Researcher: An isoleucine, set among charged residues on a helix, marks the site on our target, a bacterial helix-turn-helix domain protein. The binder is a nanobody, numbered sequentially along its chain.

Target: MGDVLIPLGQRIRDLRIARGWRQIDLAEHSGVHEVHLSLLERGKHEVGVQRLKDIVTALDSSLSEILKGL

Starting nanobody: DVQLVESGGGLVQAGGSLRLSCAASGFSVSDSPMYWGRQAPGKGREWVSGISPRDGLTAYAKSVKGRFTISRDNAKNTLYLQMNNLKPEDTALYYCARMKADTEEFDYWGQGTQVTVSS

Backbone model:
Amino acid sequence: MGDVLIPLGQRIRDLRIARGWRQIDLAEHSGVHEVHLSLLERGKHEVGVQRLKDIVTALDSSLSEILKGL
Amino acid sequence: DVQLVESGGGLVQAGGSLRLSCAASGFSVSDSPMYWGRQAPGKGREWVSGISPRDGLTAYAKSVKGRFTISRDNAKNTLYLQMNNLKPEDTALYYCARMKADTEEFDYWGQGTQVTVSS
């Protein structure tokens, strides 16, 4: 497992928190269950590209933005 | 020790622009998730725009995307909100905030700066 998951999860968590959202709020807007979001944010879980796109789109970001420099 | 001081508000006609500033002390603006929120009279707080620590990734509420730009100047320890094409519905008390990591709660916010947009 590459170290990319930890910085990726950090970015998602930081953007969600900067939005003033709880994990359940992101789950509702992204369609991804909060247990998966919790694991993803902690760098403990891979998600498919489509689920990742759904998450970052809910955060008004993009795959290219969230992955920049990773 | 932590303090956030907003400035730059005022009265502006619809279609106008304002730049808000948030001078921070007691922490570095690049080390915490920071955001701008607003509160219109008689309404709850609304998140407007946020910026991530370290990488500076930005996000915007749909109602302001394309019109507002969040930024920060780490040397001045200051957060900014450039507001363009202002509308009467943007009238609110604007505040900056730092979110407490790991608890998803506000831990510090400023007193706010009033923005009033006349039609």

Modeller: Every structure and binding outcome here is computed rather than measured.

Researcher: In the nanobody's CDR1 loop, P33 rests against target I17 and A18. Does P33R favour or disfavour binding?

Modeller: It disfavours predicted binding, so the start remains the current lead. No reliable pose emerges; a long, charged side chain may suit that nonpolar patch poorly.

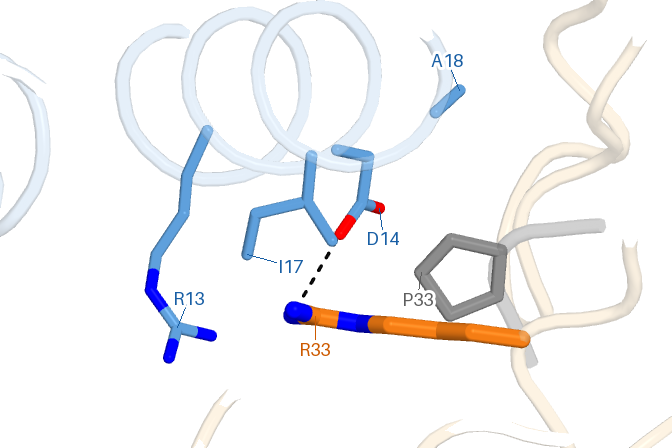
P33R, with the old side chain gray, the new one orange, and target R13, D14, I17 and A18 blue. Each close-up shows one of several predicted models, with close polar atoms joined by dashes; the text counts only contacts that most of the models share.

Researcher: M99 in CDR3 touches target I17 and G20. Would M99I beat the current lead?

Modeller: Most likely, yes, and it carries forward. I99 touches only target I17, while binder S52 gains target D14 and binder L57 loses target L15. These shifts offer no clear explanation.

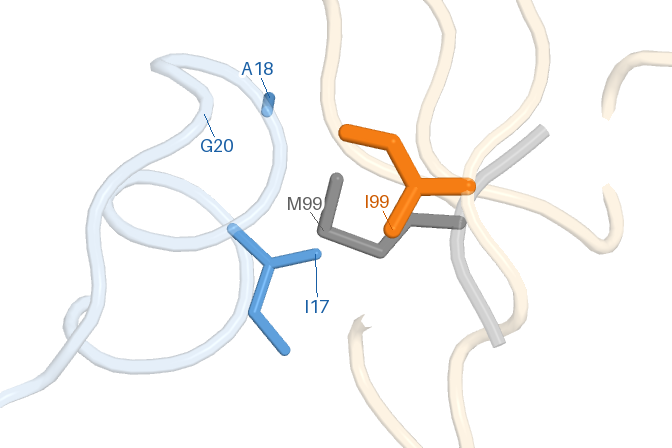
M99I beside target I17, A18 and G20.

Researcher: S30 has no steady contact, and P33 lies on target I17 and A18. Should I expect S30G+P33Y to boost binding?

Modeller: Yes, a boost is predicted, and both edits stay. G30 remains uninvolved, while Y33 hydrogen-bonds to target R13 and D14 and packs against D14 and I17. Binder L57 regains target L15, though binder P53 and D55 lose contacts. A ring with a polar tip plausibly suits this mixed surface, but neither edit is isolated.

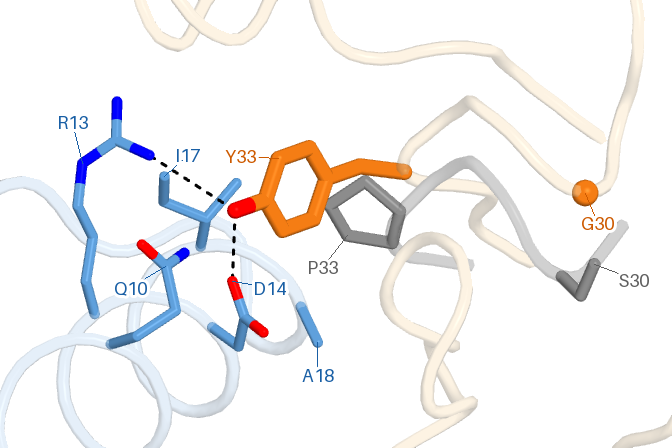
S30G+P33Y with target R13, D14 and I17.

Researcher: L57 in CDR2 lies against target R11 and L15. Would you keep L57K or drop it?

Modeller: Drop it; predicted binding suffers badly, with no dependable pose. Lysine probably sacrifices nonpolar packing while bringing positive charge near target R11.

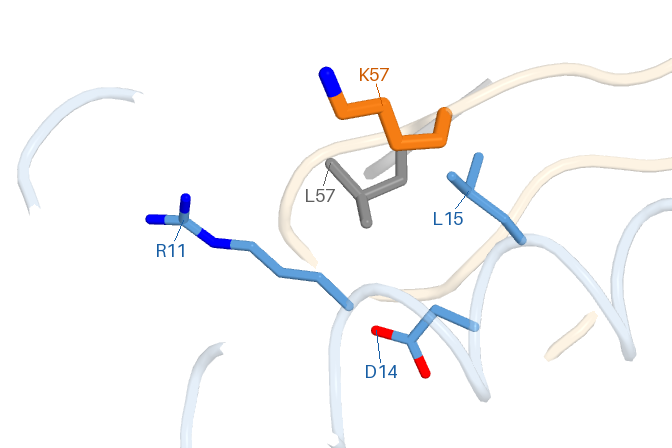
L57K beside target R11, D14 and L15.

Researcher: Y33 bonds to target R13 and D14, and A59 in CDR2 grazes target A18 and R19. How does Y33N+A59Q affect binding?

Modeller: It strongly disfavours modelled binding, and the binder cannot be placed reliably. Losing the ring may be responsible, though either edit could hurt.

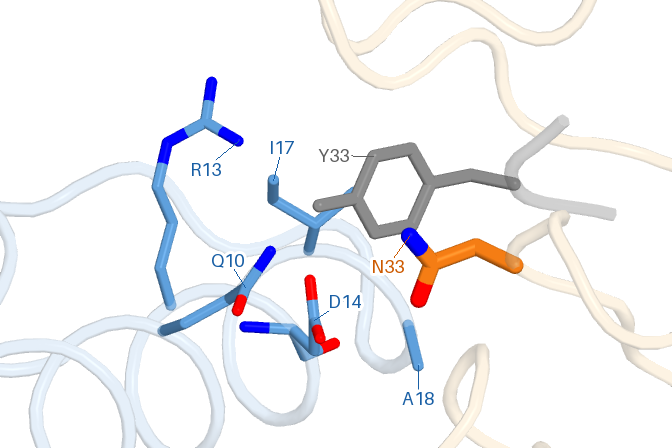
Y33N with target R13, D14 and I17.

Researcher: The backbone of A101 in CDR3 hydrogen-bonds to target R13. If built, would A101W outdo the current lead?

Modeller: Probably not; it is predicted to fall far short. The backbone bond survives, so the contacts don't explain the loss. The added bulk may disturb the loop.

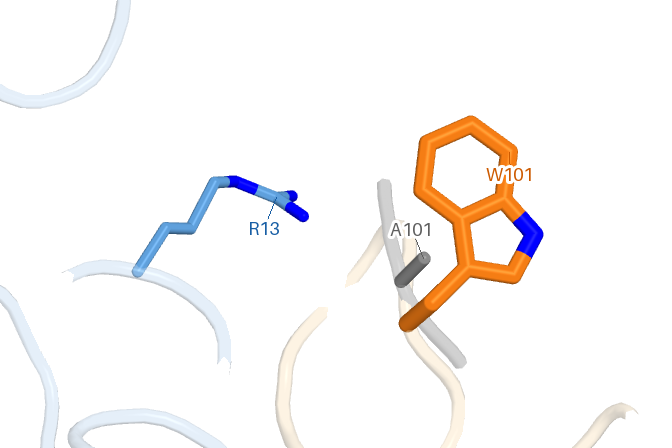
A101W beside target R13.

Researcher: Y33 covers target D14 and I17, and A101 bonds to target R13. Should Y33W+A101L help?

Modeller: No, expect a steep decline. W33 bonds to the backbone of target D14 and touches D14, I17 and A18. L101 keeps its backbone bond, and binder Y35 gains bonds to the target backbone at I17 and G20. Losing tyrosine's hydrogen bonds or enlarging position 101 may outweigh those additions.

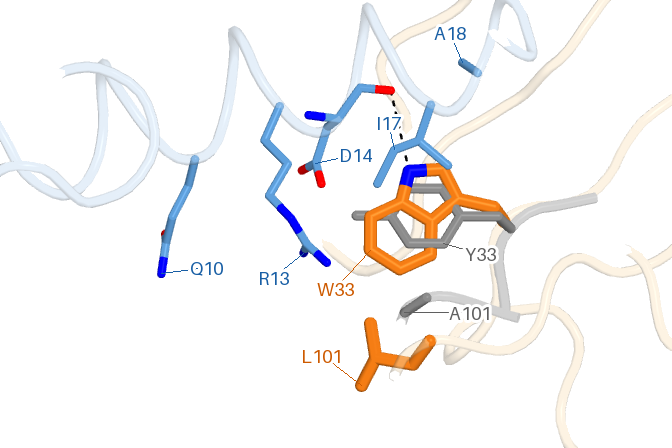
Y33W+A101L with target R13, D14, I17 and A18.

Researcher: S52 in CDR2 sits against target D14. Is S52T one to keep?

Modeller: Drop it; computed binding suffers. T52 also reaches target L15, binder Y33 and I99 gain target A18, and binder D55 recovers a salt bridge with target R11. Those gains don't explain a decline, though the extra methyl might fit awkwardly.

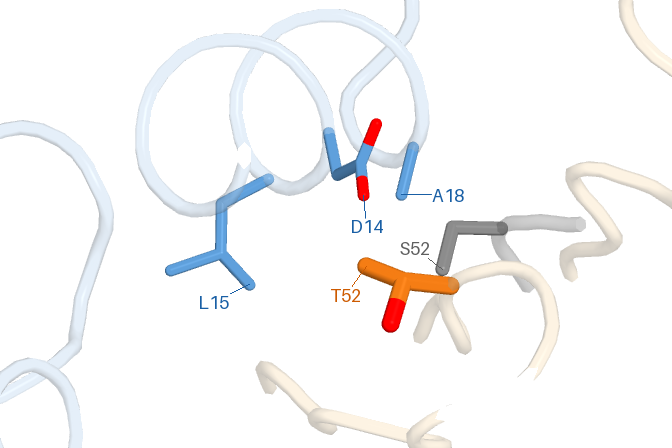
S52T beside target D14, L15 and A18.

Researcher: D55 in CDR2 has no steady contact, while E104 in CDR3 forms a salt bridge with target R16 and touches I17. Does D55E+E104M favour binding?

Modeller: It favours predicted binding and becomes the current lead. E55 forms a salt bridge with target R11, despite nearing the like charge of D14. M104 gives up its bridge and lies across target I17, G20 and W21. Binder A59 gains target A18, framework K65 trades a hydrogen bond for a salt bridge with target D60, and binder A101 loses its backbone bond. Longer reach at 55 and nonpolar packing at 104 could both contribute.

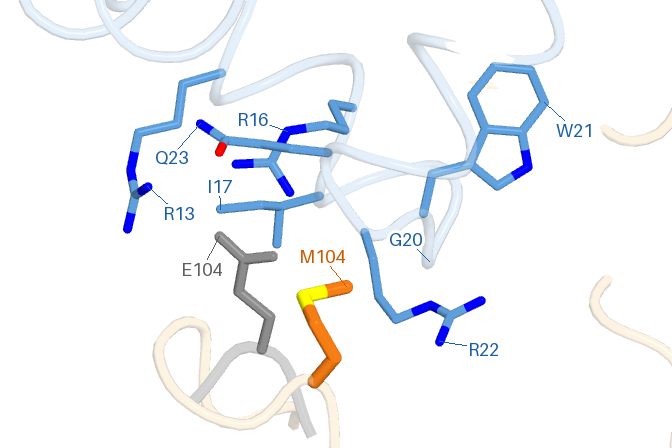
E104M with target R16, I17, G20 and W21.

Researcher: E55 now pairs with target R11, and A101 touches target I17. Would E55Q+A101W beat the current lead?

Modeller: Probably not; it is expected to trail by a wide margin. Q55 only brushes target R11, and W101 still touches I17. The lost charge pairing may matter, but A101W already hurts alone in an earlier round.

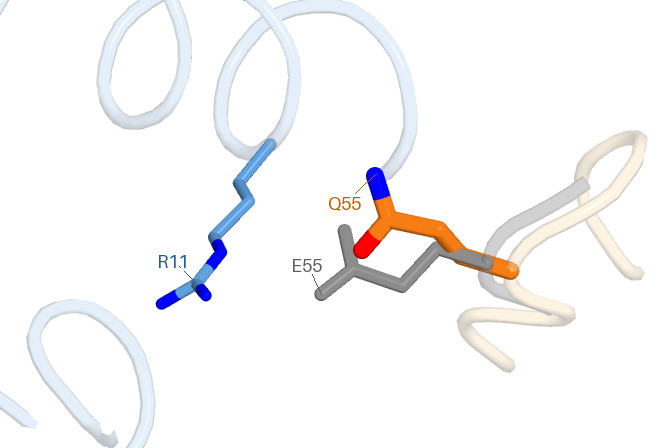
E55Q beside target R11.

Researcher: Y33 bonds to target D14 and covers I17, and S52 also touches that aspartate. Should I expect a boost from Y33Q+S52I?

Modeller: No, expect a large decline, without a trustworthy pose. Removing the ring and crowding position 52 are both plausible causes.

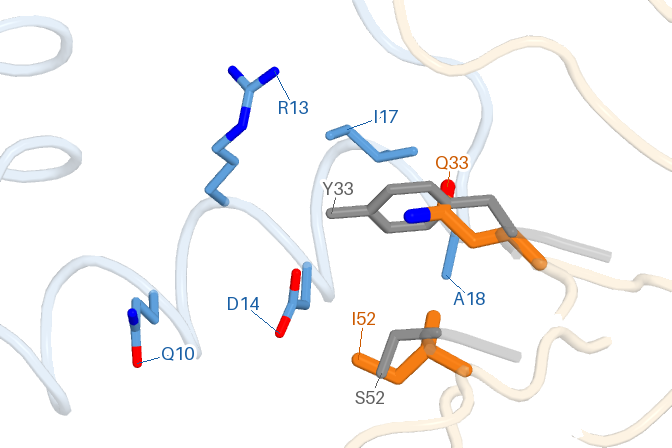
Y33Q+S52I with target D14, I17 and A18.

Researcher: I99 now only skims target I17. Would you keep or drop I99M, which restores the starting residue?

Modeller: Keep it; predicted binding improves. M99 also just skims target I17, while framework W47 loses its bond to the backbone of target A18 and binder A101 loses target I17. The contacts don't explain the gain; the preference at 99 may depend on the surrounding edits.

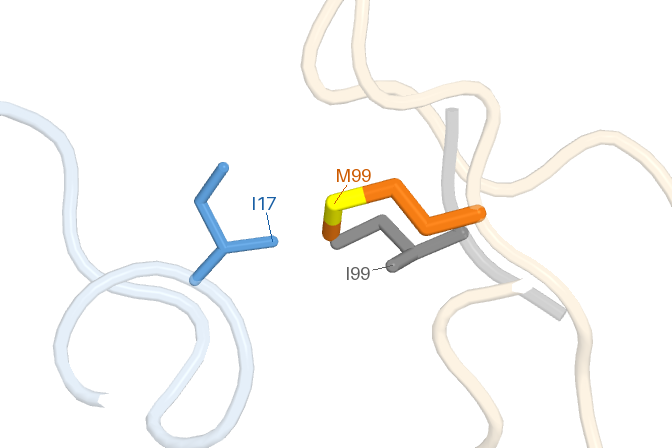
I99M beside target I17.

Researcher: R54 in CDR2 has no steady contact, and A59 rests on target A18 and R19. Does R54H+A59D favour or disfavour binding?

Modeller: It heavily disfavours computed binding. H54 finds no partner. D59 forms a salt bridge with target R19 but leaves A18 and approaches target D60, where repulsion may outweigh the bridge. An effect of R54H can't be excluded.

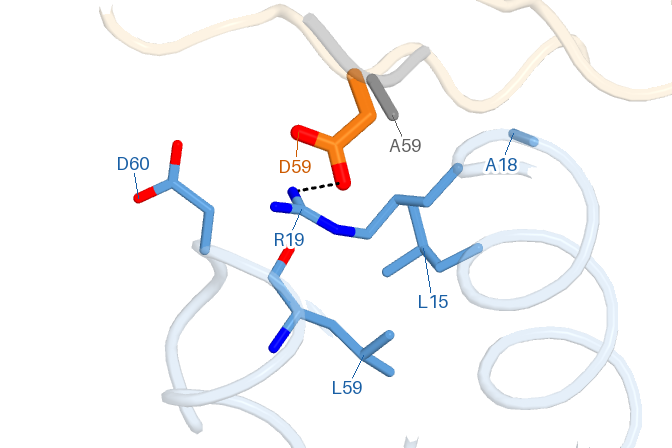
A59D with target A18, R19 and D60.

Researcher: Y35 in CDR1 bonds to the backbone of target I17 and, like binder A59, touches target A18. Would Y35W+A59E surpass the current lead?

Modeller: Probably not; it is predicted to fall short. W35 bonds to the backbone of target A18 and touches G20. E59 contacts target L15 and A18 and pairs with R19, but again puts an acid near target D60. That repulsion or the altered ring could be the cost.

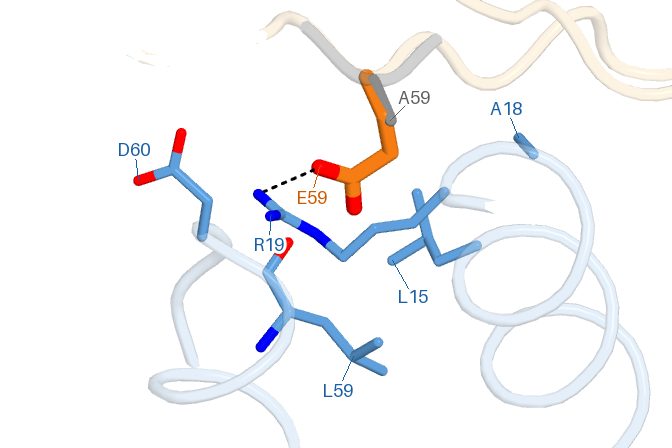
A59E with target L15, A18, R19 and D60.

Researcher: R54 lacks a steady partner, and E55 pairs with target R11. Is R54H+E55Y likely to boost binding?

Modeller: No, expect a decline. H54 stays uninvolved and Y55 hardly reaches target R11. The missing salt bridge is a likely reason, though the edits come together.

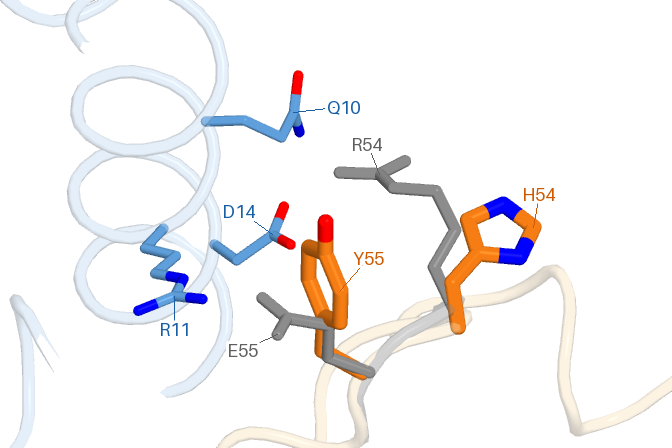
R54H+E55Y with target Q10, R11 and D14.

Researcher: Y33 hydrogen-bonds to target D14, which binder S52 also touches. Keep Y33F+S52T, or drop it?

Modeller: Drop it; modelled binding suffers greatly. F33 still covers target D14 and I17 but cannot make the bond. T52 stays on target D14, and binder A59 loses target A18 and R19. The hydroxyl probably matters, although S52T hurts alone in an earlier round.

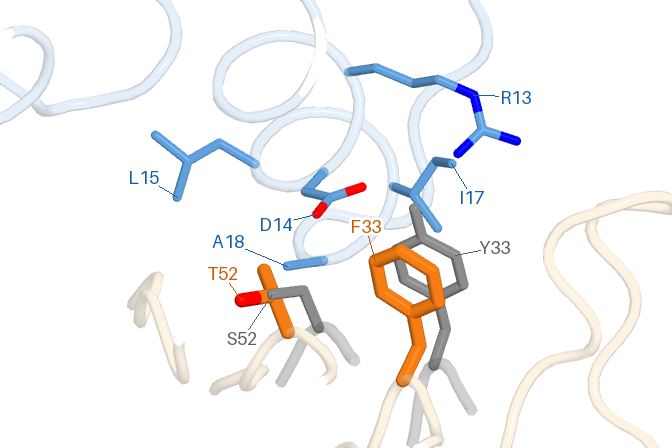
Y33F+S52T with target D14, L15 and I17.

Researcher: With S52 still against target D14, what does S52P do to binding?

Modeller: It sharply disfavours predicted binding. P52 keeps that contact, but binder E55 loses its bridge to target R11 and binder A59 loses target R19, despite new contacts for binder W47, L57 and K65. Proline's rigid backbone may reshape CDR2.

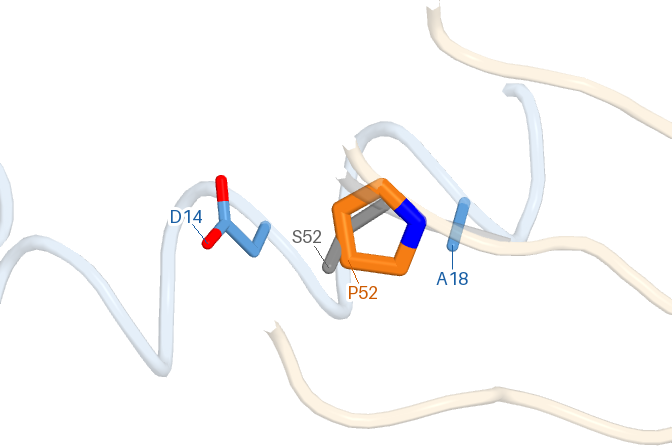
S52P beside target D14 and A18.

Researcher: Which design comes out best overall?

Modeller: The one carrying S30G+P33Y+D55E+E104M, with methionine back at 99. It is predicted to bind far better than the start, with a confidently modelled interface.

Its sequence: DVQLVESGGGLVQAGGSLRLSCAASGFSVGDSYMYWGRQAPGKGREWVSGISPREGLTAYAKSVKGRFTISRDNAKNTLYLQMNNLKPEDTALYYCARMKADTMEFDYWGQGTQVTVSS

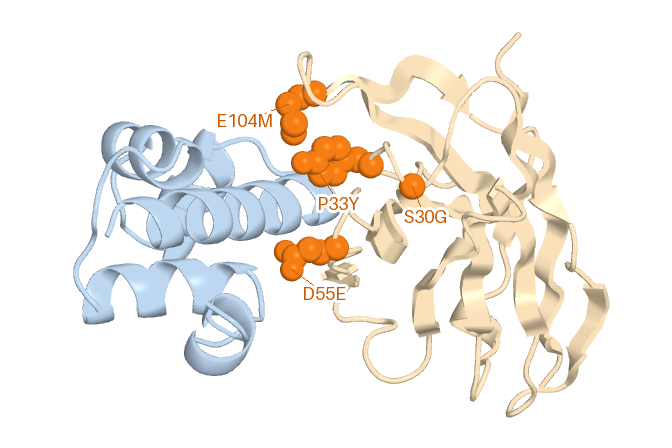
The final complex, with the target pale blue, the binder pale orange, and side chains that differ from the start as orange spheres.

Researcher: What does this target want from a binder?

Modeller: The predictions favour nonpolar cover along its helix, bordered by matched polar partners. On the binder, that means tyrosine at 33 to cover target I17 and bond to D14, methionine at 104 across target I17, G20 and W21, and leucine at 57 against target R11 and L15. Binder E55 and K65 supply opposite charges to target R11 and D60, while binder Y35 and W47 cover target A18 and R19. The support for the new residues at 33, 55 and 104 comes from paired edits.

They also favour keeping binder S52, A59 and A101 small. Avoid positive charge at 33 or 57, branching or proline at 52, bulk at 101 and, more tentatively, acids at 59 near target D60. Extra contacts alone are no promise of better predicted binding.